Q: Which surface of the target does this nanobody cover? The target is a creatinase N-terminal domain-containing protein from Eubacteriales.

Target sequence: MKYDSNRENVQIAAAWLREMGYDAWLTATRERSDPAVKAIFGSVVVGSGVYLVTKEGKAYLVANAIDVQEGRDSGVFDESRVYSGNFDEVTRQLFTDTLSGGTDEHPKLICLNYSAENPLADGMKLGLWKKLMKLLPNGCDFRPSTPLYSQLKLD

Starting nanobody: QVQLQESGGGLVQAGGSLRLSCAASEHTNLFRAMGWFRQAPGKEREFVAAIDNVFDDTYYADSVKGRFTISRDNAKRTQYLQMSSLKPEDTAVYYCAAIRRRGDPDVAEEYYYWGQGTQVTVSS

The two are predicted to dock like this:
């Protein structure tokens, strides 16, 4: 089926998160800023988008109304949240719902796409990362997603 | 409980090399930082080297820059300190340490988990 490899990528990522002891993989884009996203998730949000995979194997999409429909039709995401002029509020609510409860001693470990070694794994723009940090609940910390990319199906 | 165990210490002549290992009970990437400190008799514990796992940045005390290299093997749950051009002044007990919370990786008070230490003795 058209999106089979993309659904597999979600499960590959979730298994990797569990193996590493990480809580979630957070991909975020604006203006198609992460070139691997379509290959990974099967669709891309043109405006601002969030693609969150948890260690439990749940995948979440945040998209505008125009871009959300392909993601919904794909079966890749268990939940898609739609924004209309309020990306920050919708995204903050998703983060609160899925990533709360971390502490300084036991933070939620969130993988982001930054890599000095692999350009495909380096799609998180610094400015977007700083914006997302303000939307995340307290008690989060970050790790690079670079090792996951060798396992993903990008074709 | 996090457990850290150092190995690889010993007696070596000045100018020689030694590699210390720190085995952890968890994957090393789960810590915010892991590092090495050392303590000579009658002196305070001092920072040697550390890896920050957010950006994979390495930090070195000025006294060891260019001579010591810190590295890790996450699959083996092990951190390494490669020491070369050793001097008698490097004689100390070397401790592996780790933190899980945010903090400066070169500040000992930020480290919550400590190993038992391994003796390094550099003879003239």
């Amino acid at each position: 089926m058209k999106y089979d490899s993309n659904r597999e990528n979600v499960q590959i990522a979730a298994a990797w998160l569990r193996e590493m002891g990480y809580d979630a993989w957070l991909t975020a884009t604006r203006e198609r800023s992460d070139p691997a996203v379509k290959a990974i998730f099967g669709s891309v949000v043109v405006g601002s988008g969030v693609y969150l995979v948890t260690k439990e194997g749940k995948a979440y999409l945040v998209a505008n109304a125009i871009d959300v429909q392909e993601g919904r039709d794909s079966g890749v995401f268990d939940e898609s949240r739609v924004y209309s002029g309020n990306f920050d509020e919708v995204t903050r609510q998703l983060f609160t719902d899925t990533l709360s409860g971390g502490t300084d001693e036991h933070p939620k470990l969130i993988c982001l796409n930054y890599s000095a070694e692999n350009p495909l794994a380096d799609g998180m723009k610094l400015g977007l990362w700083k914006k997302l940090m303000k939307l995340l609940p307290n008690g989060c910390d970050f790790r690079p997603s670079t090792p996951l990319y060798s396992q993903l199906k990008l074709d | 409980q996090v457990q850290l165990q150092e190995s690889g210490g010993g007696l070596v002549q000045a100018g020689g090399s030694l590699r210390l290992s720190c085995a952890a009970s968890e994957h090393t990437n789960l810590f915010r930082a892991m590092g090495w400190f050392r303590q000579a008799p009658g002196k305070e514990r001092e920072f040697v080297a550390a890896i920050d796992n957010v950006f994979d940045d390495t930090y070195y005390a000025d006294s060891v820059k260019g001579r010591f290299t810190i590295s890790r093997d996450n699959a083996k749950r092990t951190q390494y300190l490669q020491m070369s051009s050793l001097k008698p002044e490097d004689t100390a007990v070397y401790y592996c340490a780790a933190i899980r919370r945010r903090g400066d990786p070169d500040v000992a008070e930020e480290y919550y988990y400590w190993g038992q230490g391994t003796q390094v003795t550099v003879s003239s």

A: It covers the target's helix end and loop at M20 to Y22, the strand from D141 to R143, the acidic loop around D104 and E105, and the aromatics Y114 and W129. Numbering runs sequentially along each chain, without an antibody scheme. The structures are computed, so every effect on binding is a prediction rather than a measurement.

Q: How do the binder edits L30F and F55Q affect predicted binding?

A: Negatively. L30 in CDR1 rests against the target's G21 and Y22, and F55 in CDR2 against its Y114 and W129. The variant cannot be placed reliably, so crowding at 30 and lost aromatic contact at 55 are only possible explanations.

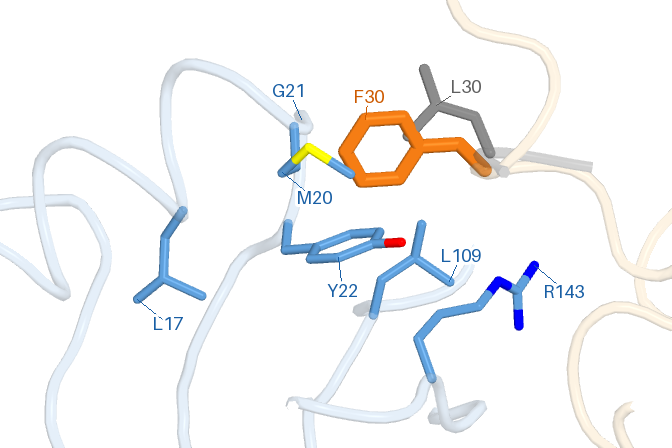
L30F overlaid on the earlier pose near target G21 and Y22, with the old side chain gray, the new one orange and target residues blue. These views use one predicted model apiece and draw its polar contacts as dashes; some don't hold up in repeat predictions, and the text doesn't count them.

Q: Do L30M and R100N disrupt association?

A: Yes, predicted association weakens. R100 in CDR3 hydrogen bonds to the target's E105 backbone and lies along E105 and P107. Asparagine is shorter and uncharged, which may suit that acidic loop less, but the pose is uncertain and methionine could also be responsible.

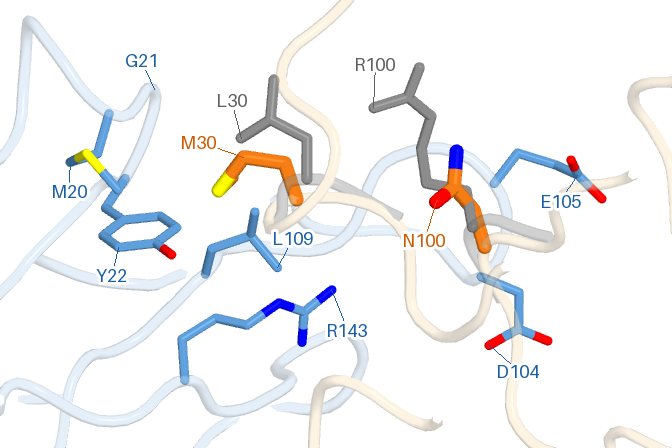
L30M and R100N overlaid on the earlier pose, with target Y22 and E105.

Q: R32K with R101Y: good idea or bad?

A: Bad; predicted binding drops. The binder's R32 forms a salt bridge with target D141, and its R101 touches target D104. Lysine keeps the charge in a different shape, while tyrosine removes it. No dependable pose shows which matters.

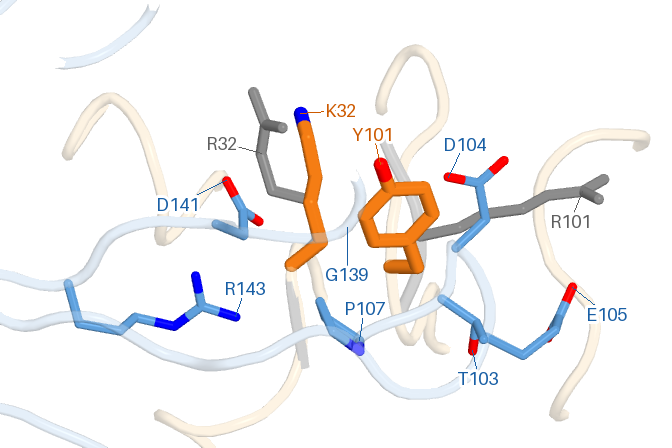
R32K and R101Y overlaid on the earlier pose, with target D104 and D141.

Q: Is the variant with N29V and V54T worse than the working design?

A: Yes, it is predicted to be worse. The binder's N29 hydrogen bonds to the target's Y22 and M20 backbone, which a valine side chain cannot do. V54 bonds to target Y114 through its backbone, as threonine also could. The new contacts remain uncertain.

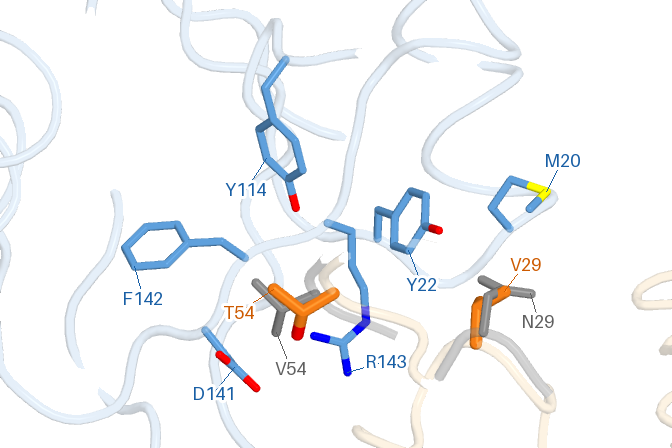
N29V and V54T, with target M20, Y22 and Y114.

Q: Is the binder improved by F55M and R101N?

A: It appears not; predicted binding is about the same. Methionine might preserve some greasy contact with the target's Y114 and W129, and asparagine might be tolerated beside its D104, but the pose is too doubtful to say. The starting sequence remains the working design.

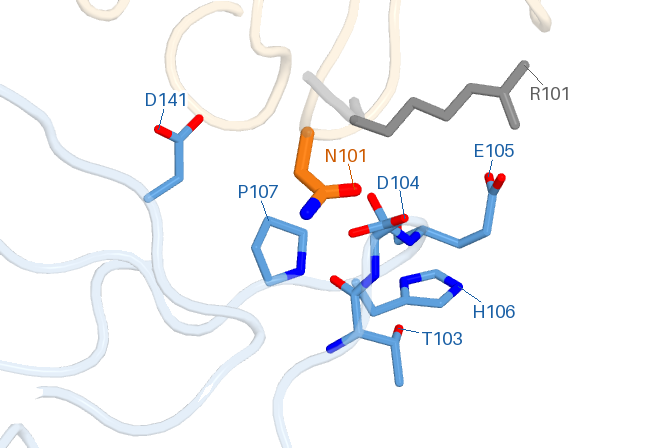
R101N overlaid on the earlier pose, near target D104 and E105.

Q: Suppose N29H and L30T were present. Would this be a poorer binder?

A: No, a far better one by prediction, and both edits are kept. H29 retains the hydrogen bond to the target's M20 backbone, gives up the one to Y22, and lays its ring against both residues. T30 contacts target L109 instead of G21 and Y22. Both keep their backbone bonds to target R143, and the binder's H27 gains a bond to the E19 backbone. The loop may sit more snugly, though neither edit can be credited alone.

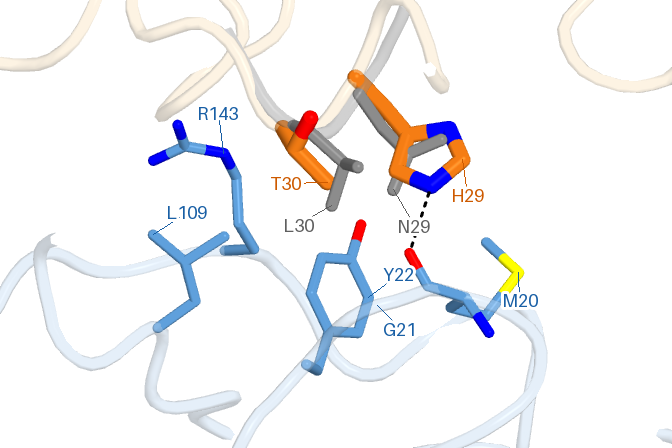
N29H and L30T, with target M20, Y22, L109 and R143.

Q: What is the predicted effect of N53D with V54Q?

A: Strongly negative. The binder's N53 only grazes target R143 and P144, while V54 makes its backbone bond to Y114. Aspartate might seem suited to R143, but target D141 is also nearby, and glutamine puts a polar group near aromatics. Without a trustworthy pose, the cause is unresolved.

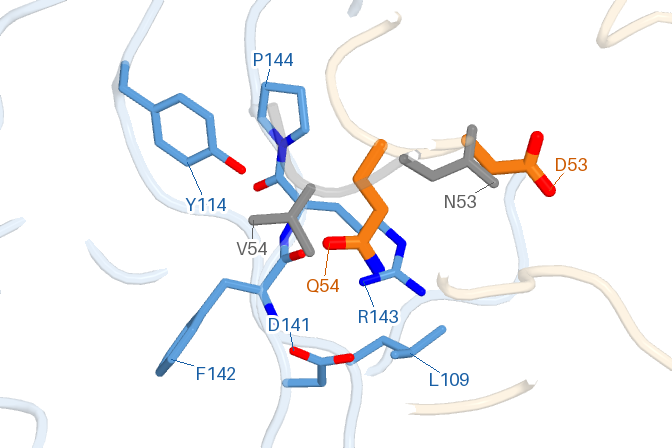
N53D and V54Q overlaid on the earlier pose, with target Y114, D141 and R143.

Q: Does Y112R disrupt association?

A: No, it promotes predicted association and joins the working design. Y112 in CDR3 makes no lasting target contact, whereas arginine forms a salt bridge with target E105. The binder's Y113 also gains a hydrogen bond to E105. Matching the loop's negative charge probably explains the gain.

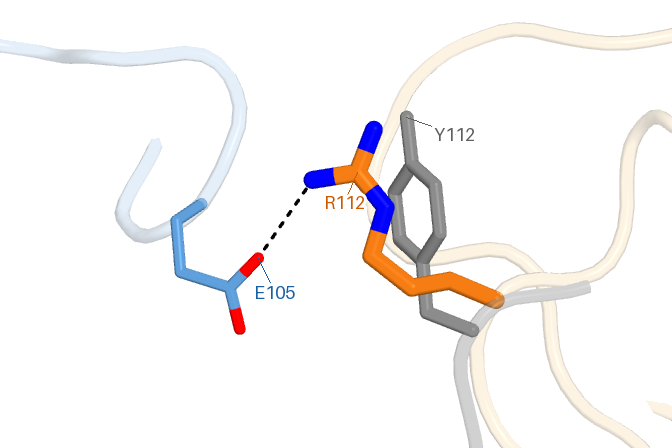
Y112R and target E105.

Q: Are N53G and R102K a good idea or a bad one?

A: A bad one; predicted affinity falls. The binder's N53 now rests against target R143, which glycine only brushes. Its R102 forms a salt bridge with target D104, which lysine hardly reaches despite having the same charge. Either loss could matter.

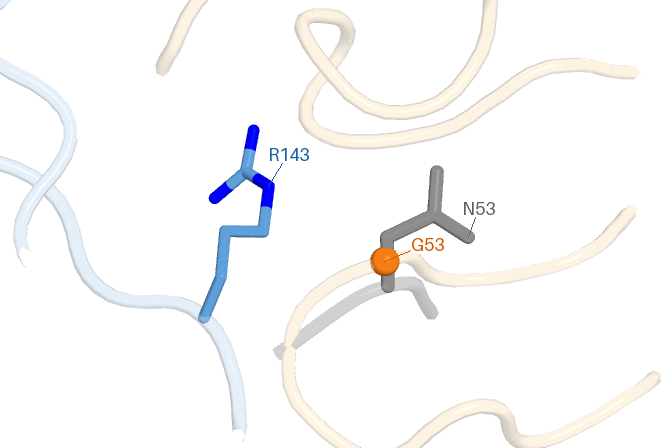
N53G and target R143.

Q: Does the variant with H27V and D56I bind worse than the working design?

A: Yes, worse in the prediction. Valine in CDR1 trades a hydrogen bond to the target's E19 backbone for contact with M20, and the binder's H29 loses its bond to the M20 backbone. Isoleucine in CDR2 sits more fully against target P144 than aspartate does. The added nonpolar contact apparently fails to repay the lost bonds.

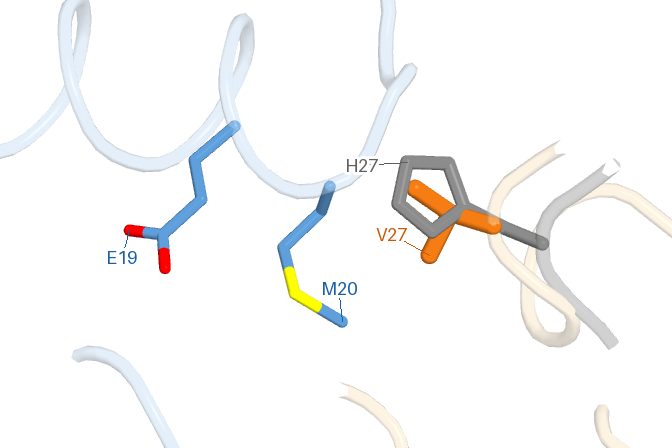
H27V, with target E19 and M20.

Q: Do V54L and E110G improve the binder?

A: It appears so: predicted binding rises, and both carry forward. Leucine keeps the backbone bond to target Y114 and reaches F142. Position 110 in CDR3 has no persistent contact either way, though removing an acid may help near an acidic surface. The binder's R101 gains a salt bridge with target D141, while H29 loses its M20 bond and F55 its Y114 contact.

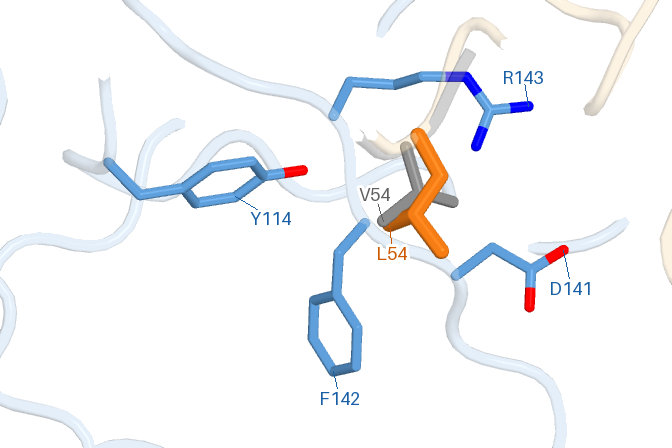
V54L, with target Y114 and F142.

Q: With D56Y and I99R, would it become a poorer binder?

A: No, it is expected to be better, and both are adopted. Tyrosine settles against target P144, which aspartate only skims; aromatic rings often pair well with proline. Position 99 in CDR3 stays out of steady contact. The binder's H29 regains its M20 bond and R32 bridges to target D141, albeit near the like-charged R143, while R101 leaves P107, G139 and C140. Each edit's share is unknown.

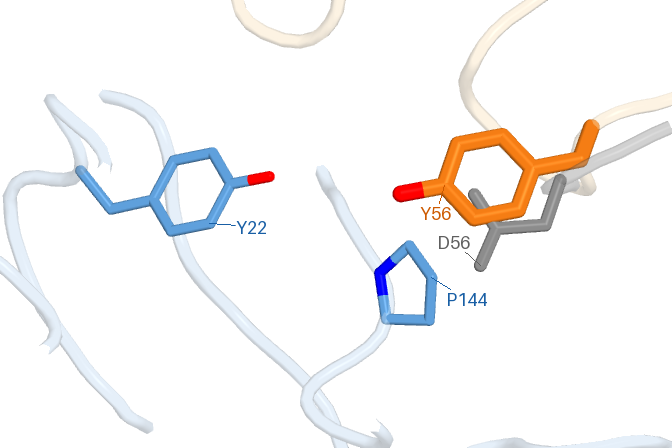
D56Y, with target Y22 and P144.

Q: How does R102N affect predicted binding, in brief?

A: Very negatively. In the working design, the binder's R102 now hydrogen bonds to the target's C140 backbone and forms a salt bridge with D141. Asparagine holds neither, suggesting that this site needs arginine's reach and charge.

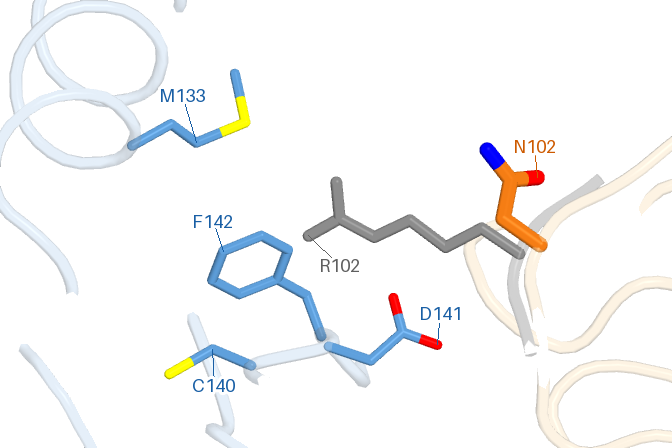
R102N, with target C140 and D141.

Q: Is association disrupted by H29R and F55W?

A: Yes, severely, according to the prediction. Arginine still lies against target M20 and Y22 but lacks histidine's bond to the M20 backbone. Tryptophan keeps contact with target Y114, yet both it and the binder's L54 lose W129. The larger side chains may fit poorly, though their effects cannot be separated.

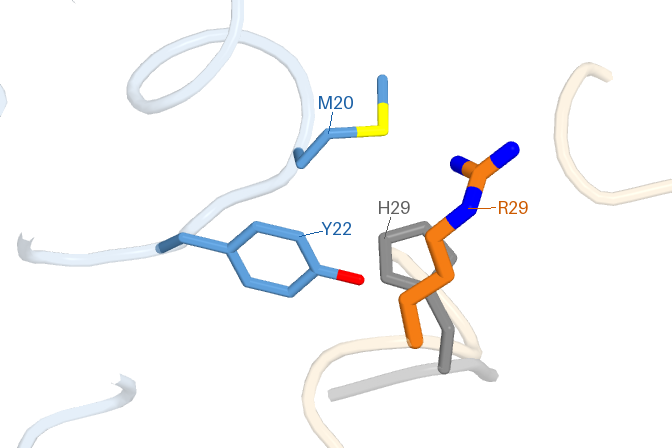
H29R, with target M20 and Y22.

Q: Is the reversal L54V a good idea or a bad one?

A: Bad; predicted binding declines. Valine preserves the backbone bond to target Y114 but loses leucine's contacts with W129 and F142, and the binder's R101 loses a salt bridge with D104. This lone edit suggests that leucine's extra reach contributes in its own right.

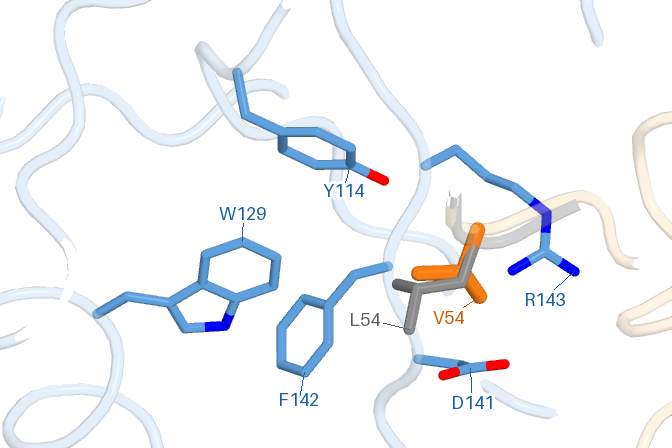
L54V, with target Y114, W129 and F142.

Q: Is the R100S variant worse than the working design?

A: Yes, it is computed to bind worse. Like arginine, serine touches target E105 and hydrogen bonds to its backbone, so those contacts do not explain the drop. The neighboring R101 loses its salt bridge with target D104, and reduced positive charge may also contribute.

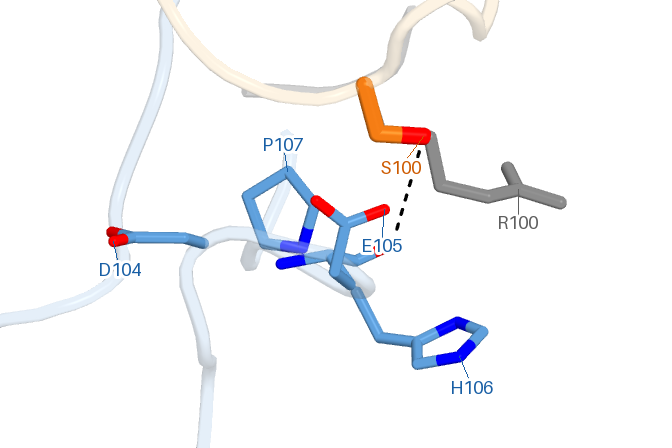
R100S, with target D104 and E105.

Q: Which design is best overall?

A: The one carrying N29H, L30T, V54L, D56Y, I99R, E110G and Y112R. It is predicted to bind far better than the start, with a confidently modeled interface.

Final sequence: QVQLQESGGGLVQAGGSLRLSCAASEHTHTFRAMGWFRQAPGKEREFVAAIDNLFYDTYYADSVKGRFTISRDNAKRTQYLQMSSLKPEDTAVYYCAARRRRGDPDVAEGYRYWGQGTQVTVSS

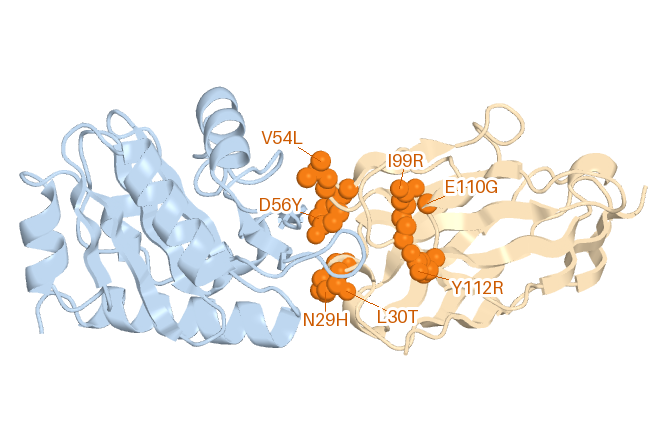
The final complex, with the target pale blue, the binder pale orange and side chains that differ from the start as orange spheres.

Q: What does this target want from a binder?

A: The predictions favor a CDR1 whose backbone at 29 to 31 bonds to target R143, with histidines at 27 and 29 bonding to the E19 and M20 backbone and a compact threonine at 30. In CDR2, they favor leucine at 54 and phenylalanine at 55 against the target's aromatics, with asparagine at 53 beside R143 and tyrosine at 56 against P144.

They also favor arginines facing the target's acids: 32 and 102 at D141, and 100, 101 and 112 at the D104 and E105 loop. Single edits support L54, R100, R102 and R112 most directly.

The changes to avoid are shortening 54 or replacing the arginines at 100 and 102 with small neutral residues. Paired edits also caution, less conclusively, against valine at 27 or 29, extra bulk at 29, 30 or 55, and polar side chains at 54.